A nanobody against a bacterial cupin domain

A methionine, followed directly by an aspartate in the same loop, marked the site that a nanobody (VHH) faced on a bacterial cupin type-2 domain-containing protein. All structures here were computed, and every statement about binding is a prediction drawn from a modelled interface, not a measurement.

Target sequence: MNVIRLKDAPTYHPPGHVDMRCLRVQGKEAGPSDGLVMNLCHLLPGGSTGMDASPVEKMYLVLEGRVTISNGETEVELDRWDSVRIAAHEPRLVENRTNVPATVLLAMPDPARPAPS

Starting nanobody sequence: EVQLVESGGGLVQAGGSLRLFCAASGFTFSDTMMAWLRQAPGKRREWVALINPEGTTAYAKSVKDRFTISRDNAKNTVSLQMNSLKPEDTAIYFCAKDNKGRGRASGSWGQGTQVTVSS

Computed backbone of the complex, before any changes:
């Protein structure tokens, strides 16, 4: 059992992110895992990941506020408790277009750990 | 000064192929996400493909499995191999880079190269 208290969660800084605070809450810098990574990202008003892609799928769950998520072709607004899956190699932009902060949970496989056969 | 110079456009028949090139200078190319965009007459500019510094690629649904983006960090170039071209692929194609960590995401892009696909 590995417990991470939010006050102790490591910060990480993805390239292209602006006005966001991203925390590793389980996996990678935050401790051992067999293949899952769980992150918490706070977005200030106007905060954004930028458009990018990942070799692994990502799942976003809105914990607070409202975010806009785009894959370059479809754009959706998600409210608290709404979720979206972004496929491996699918373009992804997450942006807070509101005047209040937003918070999202990001779950993903650890790219450094191959999937179980 | 950031410079992005596209080339390789031209007229091609449907089902044909073209390879576009982008010569980049004025920034650290090897740590920058690069993309191709296109703009057809009377339409908004749209994403076509991207490639990040780690080599991860993504494609618009309309071009997936027909187009291939690649980069050469030694030559500071990005290329777009376009196969099985369709008339709807007719557009001005732009090479773009991501502007890292500076407010709202805004890209820089070049003058563009015209691709015309005849039926």
């Amino acid at each position: 059992m590995n417990v991470i208290r939010l006050k102790d969660a490591p910060t990480y800084h993805p390239p292209g992110h602006v006005d966001m605070r991203c925390l590793r809450v389980q996996g990678k810098e935050a401790g051992p895992s067999d293949g899952l990574v769980m992150n918490l990202c706070h977005l200030l008003p106007g905060g954004s990941t930028g458009m990018d892609a990942s070799p692994v799928e990502k799942m976003y769950l809105v914990l607070e506020g409202r975010v806009t998520i785009s894959n370059g072709e479809t754009e959706v607004e998600l409210d608290r408790w709404d979720s979206v899956r972004i496929a491996a190699h699918e373009p992804r932009l997450v942006e807070n277009r509101t005047n209040v902060p937003a918070t999202v949970l990001l779950a993903m496989p650890d790219p450094a750990r191959p999937a179980p056969s | 000064e950031v410079q992005l110079v596209e080339s390789g456009g031209g007229l091609v028949q449907a089902g044909g192929s073209l390879r576009l090139f982008c010569a980049a200078s004025g920034f650290t190319f090897s740590d920058t996400m690069m993309a191709w965009l296109r703009q057809a007459p009377g339409k908004r500019r749209e994403w076509v493909a991207l490639i990040n510094p780690e080599g991860t690629t993504a494609y618009a649904k309309s071009v997936k499995d027909r187009f291939t983006i690649s980069r050469d960090n030694a030559k500071n170039t990005v290329s777009l191999q376009m196969n099985s071209l369709k008339p709807e692929d007719t557009a001005i194609y732009f090479c773009a880079k991501d502007n890292k960590g500076r407010g709202r995401a805004s890209g820089s892009w070049g003058q563009g190269t015209q691709v015309t696909v005849s039926s």

Residues are numbered sequentially along each chain, not by an antibody scheme. The nanobody's CDR2 loop lay against target residues Asp52 to Ser54, His89 and Pro91. Its framework residues Trp47 and Lys61 met the target's Met51 and Glu73 respectively, and Arg104 of CDR3 formed a salt bridge with target Glu95. Each variant was made from and compared with the best design so far, called the baseline.

The first variant had leucine in place of Ala58, a CDR2 residue that rested on target Pro91. Predicted affinity was much lower. The model found no reliable pose, which suggested too little room for the larger side chain.

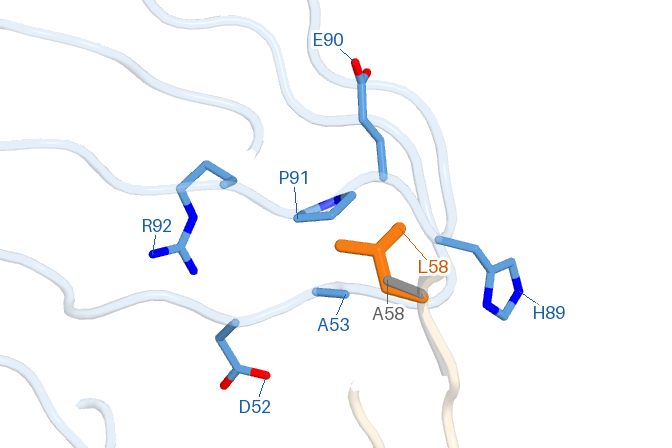
Leucine (orange) in place of Ala58 (gray), laid onto the earlier pose, with target residues including Ala53, His89 and Pro91 in blue. Throughout, dashed lines are the polar contacts of just the one model drawn; the text goes by what most predictions agree on, which may be fewer bonds.

Methionine in place of Thr56 changed a CDR2 residue lying against the target's Ala53 and Ser54. The modelled interface deteriorated sharply, leaving no dependable placement. A long, flexible chain may have been a poor substitute for compact threonine.

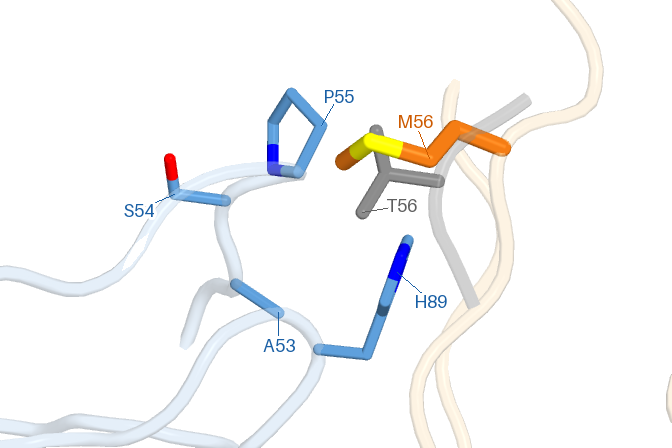
Methionine in place of Thr56, near target Ala53, Ser54, Pro55 and His89.

Lysine was tried in place of Asn52, which hydrogen-bonded from CDR2 to target Asp52 and the backbone of target Ala53. By the model, this variant was far less likely to bind. No clear pose emerged. Although lysine complements aspartate in charge, it probably could not reproduce the short amide's bonding geometry.

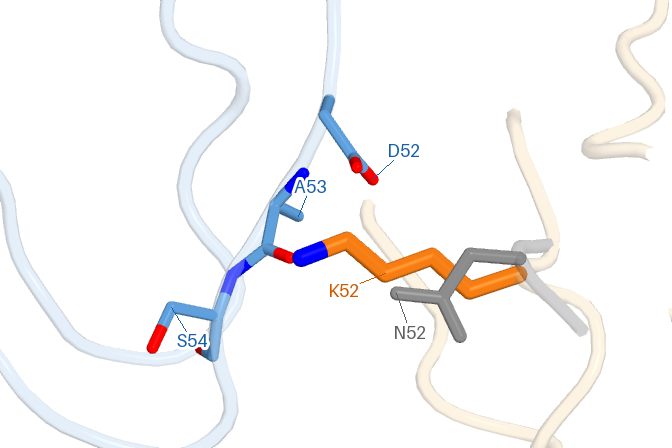
Lysine in place of Asn52, laid onto the earlier pose beside target Asp52, Ala53 and Ser54.

Glutamate in place of Thr56 brought a charge to the contact with target Ala53 and Ser54. Predicted affinity fell steeply, and the complex could not be modelled with confidence. Both the added length and the cost of stripping water from a carboxylate may have contributed.

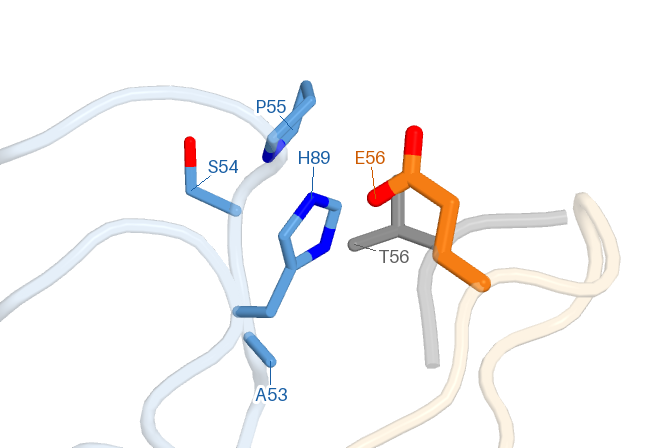
Glutamate in place of Thr56, near target Ala53, Ser54, Pro55 and His89.

Serine in place of Thr56 kept the hydroxyl beside the same target residues and removed only a methyl group. The variant was much less likely to bind, by the model, and had no settled pose. Bulk alone therefore could not explain this position, and the methyl probably supplied useful packing.

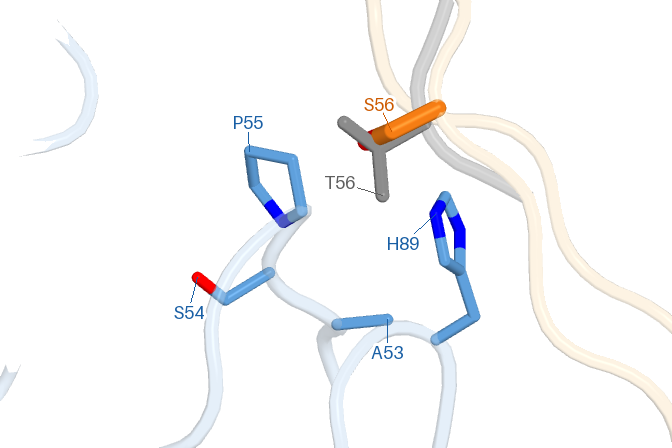
Serine in place of Thr56, laid onto the earlier pose near target Ala53, Ser54, Pro55 and His89.

Tryptophan in place of Leu50 enlarged a CDR2 side chain that leaned on target Asp52. Predicted affinity was far lower. The nanobody could not be placed reliably, perhaps because the rigid indole did not fit where leucine had.

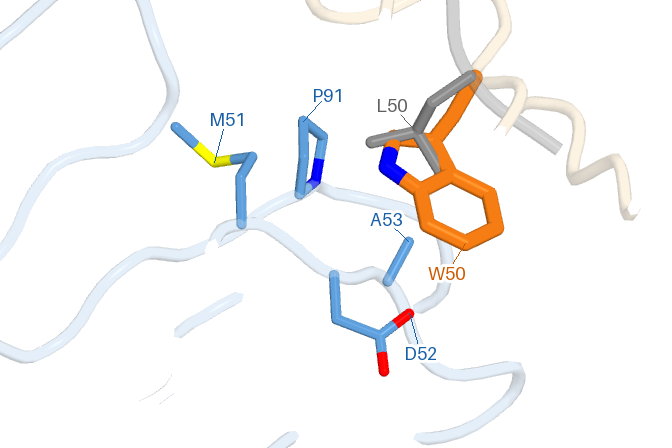
Tryptophan in place of Leu50, with target Met51, Asp52, Ala53 and Pro91.

Tyrosine in place of Ala58 offered an aromatic ring where a methyl group had met target Pro91. The modelled interface deteriorated severely, and no credible pose remained. Aromatic rings often stack well on proline, but this one apparently lacked the space.

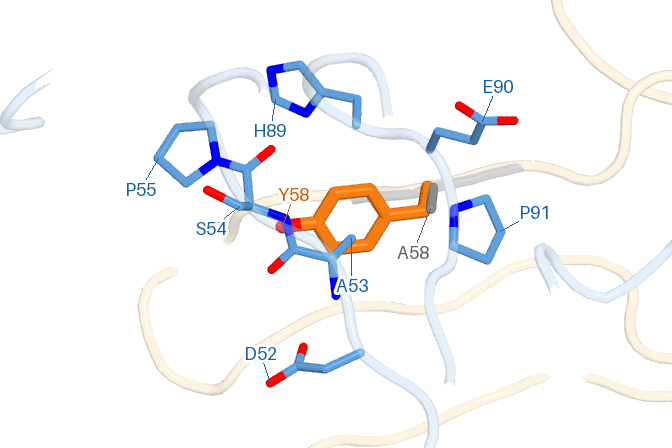
Tyrosine in place of Ala58, laid onto the earlier pose near target Ala53, His89 and Pro91.

In CDR3, tyrosine was put in place of Asn99, which had no consistent contact with the target. Predicted affinity was much higher, and this variant became the baseline. Tyr99 lay against target Met51, and their backbones shared a hydrogen bond. The nanobody's Arg102 also gained a salt bridge to target Glu95 and settled against target Arg97, despite their like charges. The ring, a good partner for methionine's polarizable sulfur, may have steadied the whole loop.

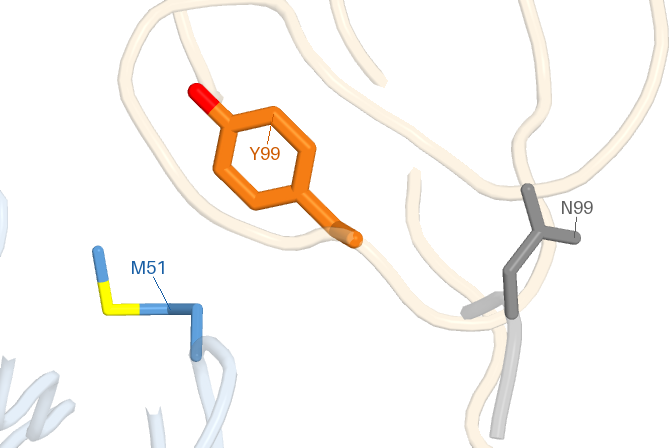
Tyrosine in place of Asn99 beside target Met51, with the earlier nanobody laid onto the new pose.

With Tyr99 carried forward, valine in place of Ala58 added two methyl groups at the contact with target Pro91. The model judged binding far less likely and gave no trustworthy pose. Even modest growth seemed to exceed the available room.

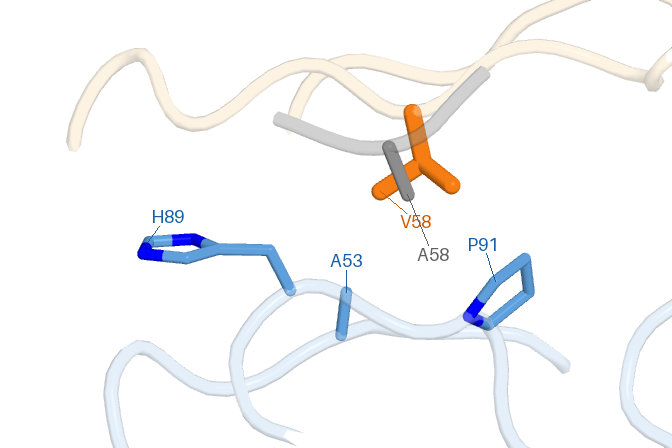
Valine in place of Ala58, with target Ala53, His89 and Pro91.

Glutamate in place of Thr57 altered a CDR2 residue whose backbone hydrogen-bonded to target His89. Predicted affinity was essentially unchanged, and the baseline kept threonine. The bond persisted, presumably because a main-chain contact depended little on the side chain.

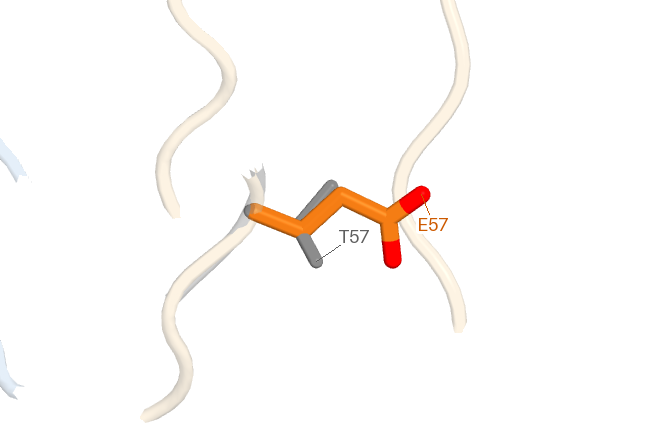
Glutamate in place of Thr57, with no target residue close enough to be drawn.

Histidine in place of Tyr99 changed the residue that held target Met51 through packing and a backbone hydrogen bond. The modelled interface deteriorated. His99 only grazed the methionine and the bond was gone, suggesting that the smaller, more polar ring anchored the loop less well.

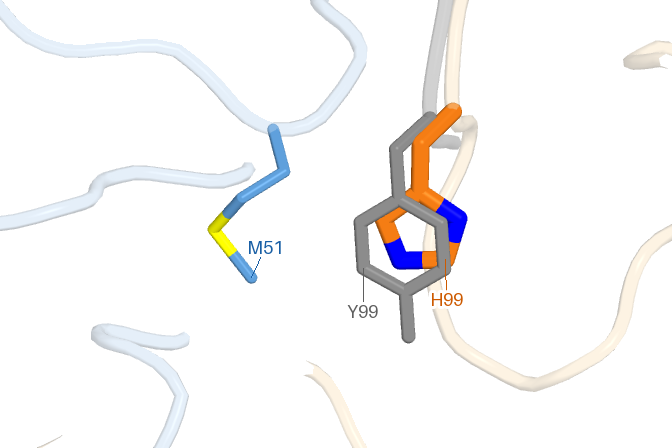
Histidine in place of Tyr99, beside target Met51.

Asparagine was put in place of Lys100, a CDR3 residue that brushed the target's Gly16, Val18, Ser48, Gly50, Met51 and Leu93. Predicted affinity was lower. Asn100 no longer reached Gly16 or Val18. Elsewhere in CDR3, Tyr99 lost its backbone bond, Arg102 its packing against target Arg97, and Arg104 its salt bridge. A short polar residue probably gave the loop less support on this largely nonpolar patch than lysine's hydrocarbon stem had.

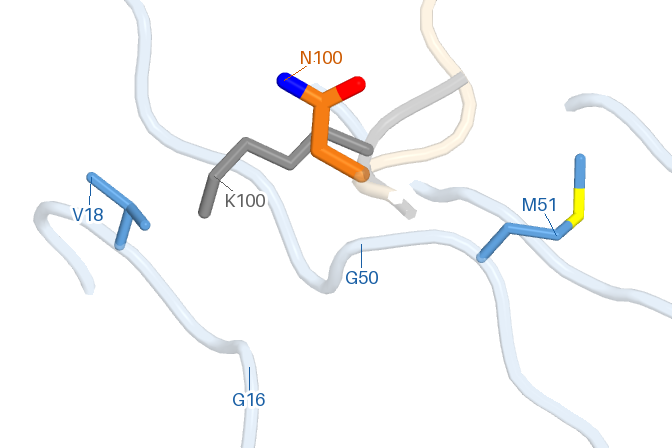
Asparagine in place of Lys100, with target Gly16, Val18, Gly50 and Met51.

Tyrosine in place of Ala58, the neighbour of target Pro91, was tried again, now alongside Tyr99. By the model, the variant was far less likely to bind. Again no definite pose formed, so the added CDR3 contacts apparently could not offset crowding in CDR2.

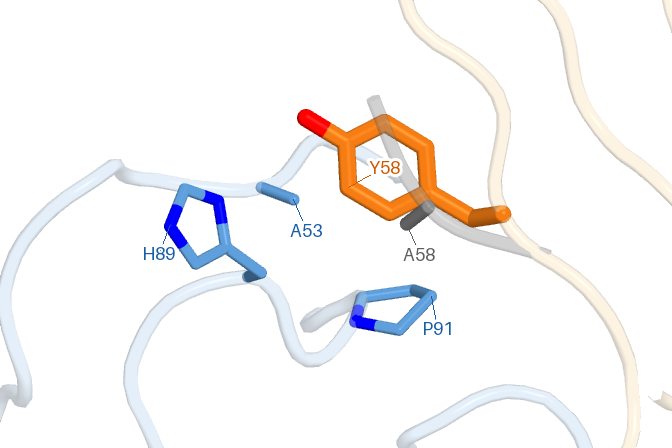
Tyrosine in place of Ala58, with target Ala53, His89 and Pro91.

Leucine in place of Thr56 changed a residue that, in this baseline, touched target Ala53, Ser54 and Pro55. Predicted affinity dropped. Leu56 kept those contacts and also reached target His89, but the hydrogen bonds from nanobody Asn52 to the Ala53 backbone and from nanobody Thr57 to His89 disappeared. The extra packing may have come at the price of displacing CDR2.

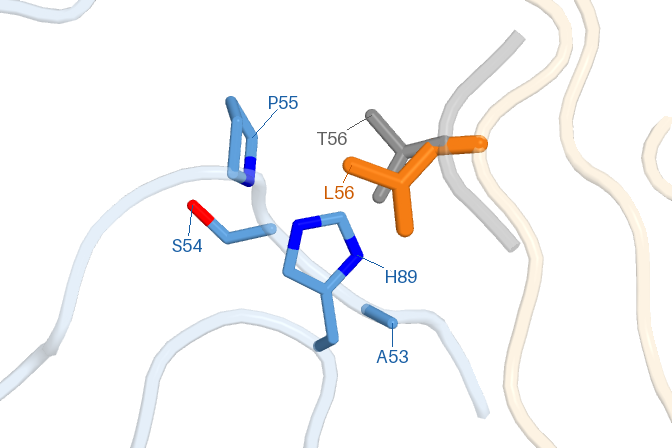
Leucine in place of Thr56, near target Ala53, Ser54, Pro55 and His89.

Phenylalanine in place of Lys100 set a ring where lysine had skimmed the target patch around Val18 and Gly50. The modelled interface improved, and the mutation joined Tyr99 in the baseline. Phe100 rested on both target residues, while nanobody Trp47 regained the contact with target Met51 seen at the start. A flat hydrophobic ring probably suited the valine and the backbone left accessible by glycine.

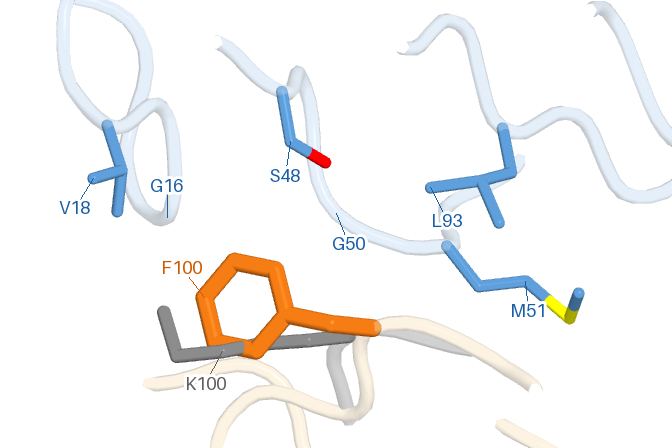
Phenylalanine in place of Lys100, with target Gly16, Val18, Ser48, Gly50, Met51 and Leu93.

Alanine in place of Leu50 trimmed a side chain that by now touched target Met51 as well as Asp52. Predicted affinity was much lower. Ala50 scarcely reached Met51, nanobody Asn52 lost its bond to target Ala53, and the backbones of nanobody Thr57 and Lys61 lost theirs. New contacts arose from nanobody Pro53, Lys61 and Phe100 to target Pro15, Glu73 and Ser48 respectively, but did not compensate. The nanobody seemed to have shifted without leucine's support.

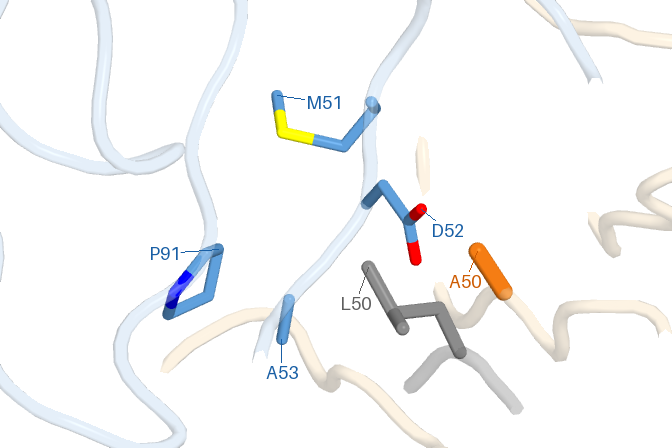
Alanine in place of Leu50, with target Met51, Asp52, Ala53 and Pro91.

Aspartate in place of Asn52 exchanged the amide bonded to target Asp52 and Ala53 for a carboxylate of similar shape. Binding became far less likely, by the model, and no pose could be trusted. The likely causes were the loss of a hydrogen-bond donor and repulsion from the target's aspartate.

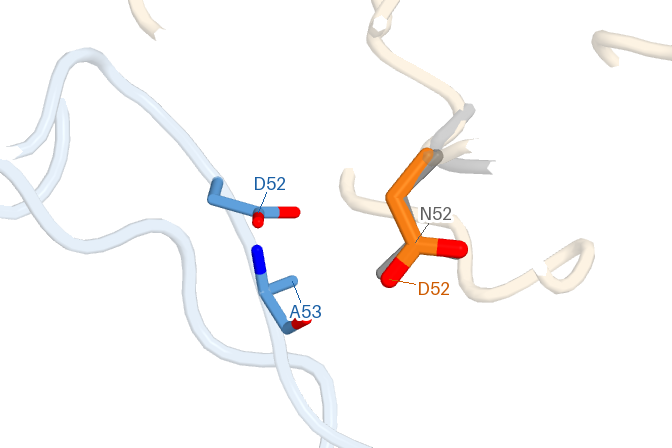
Aspartate in place of Asn52, laid onto the earlier pose beside target Asp52 and Ala53.

Tyrosine in place of Leu50 introduced a ring at the contact with target Met51 and Asp52. The modelled interface deteriorated greatly, leaving the placement uncertain. Together with the tryptophan and alanine variants, this pointed to a space fitted to a medium-sized aliphatic chain.

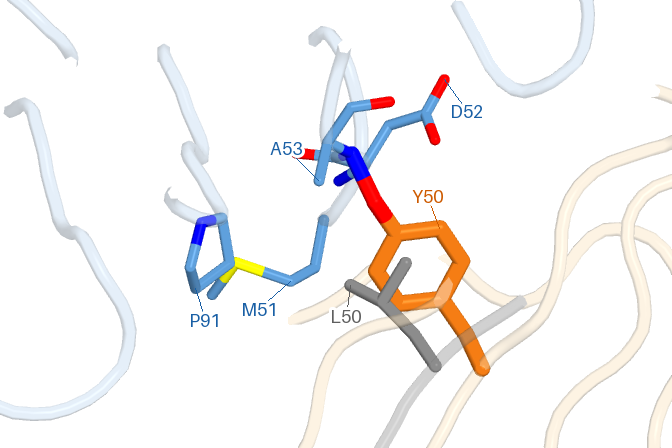
Tyrosine in place of Leu50, with target Met51, Asp52, Ala53 and Pro91.

Leucine in place of Tyr99 offered target Met51 an aliphatic partner instead of an aromatic one. Predicted affinity was lower. Leu99 kept the backbone hydrogen bond, but neither it nor nanobody Trp47 packed against the methionine. The nanobody's Arg102 and Arg104 both lost target Glu95, with Arg102 pairing with target Glu75 instead. Hydrophobicity alone seemed insufficient without tyrosine's broad ring.

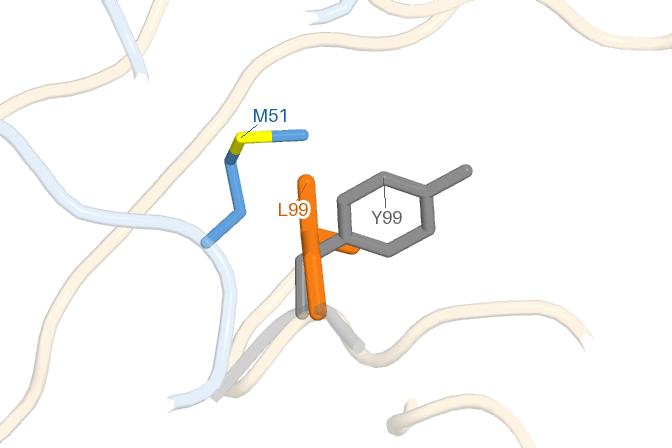
Leucine in place of Tyr99, beside target Met51.

The best design overall carried tyrosine in place of Asn99 and phenylalanine in place of Lys100. Its predicted affinity was much higher than that of the starting nanobody, although its interface was modelled with only moderate confidence.

Final nanobody sequence: EVQLVESGGGLVQAGGSLRLFCAASGFTFSDTMMAWLRQAPGKRREWVALINPEGTTAYAKSVKDRFTISRDNAKNTVSLQMNSLKPEDTAIYFCAKDYFGRGRASGSWGQGTQVTVSS

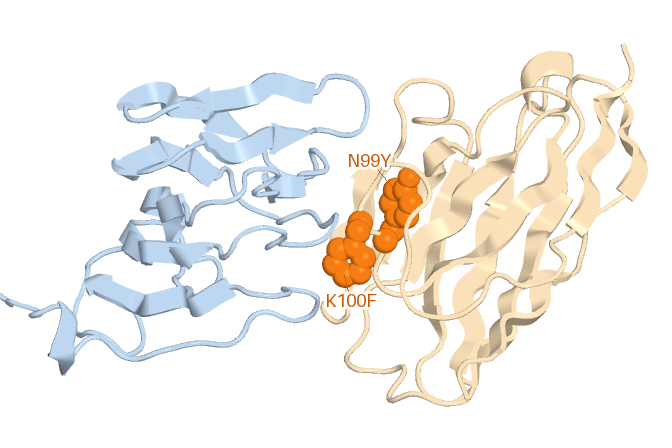
The whole final complex, with the target pale blue, the nanobody pale orange and the side chains that differ from the start as orange spheres.

The predictions favored a binder with aromatic side chains in CDR3: tyrosine at position 99 against target Met51, and phenylalanine at 100 over target Val18 and Gly50. Asparagine, histidine and leucine at 99 were less favorable, as were lysine and asparagine at 100. The nanobody's Trp47 on target Met51 and Pro91, Lys61 on target Glu73, and Arg102 and Arg104 on target Glu95 completed the interface, although none of these was varied.

In CDR2 the predictions favored a close fit, with leucine at 50, the neutral amide of asparagine at 52, threonine at 56 and a small alanine at 58. Position 57, which bonded through its backbone, tolerated glutamate. The changes to avoid, by the model, were added bulk at 58, either charge at 52, longer or smaller side chains at 56, and a ring or a truncation at 50.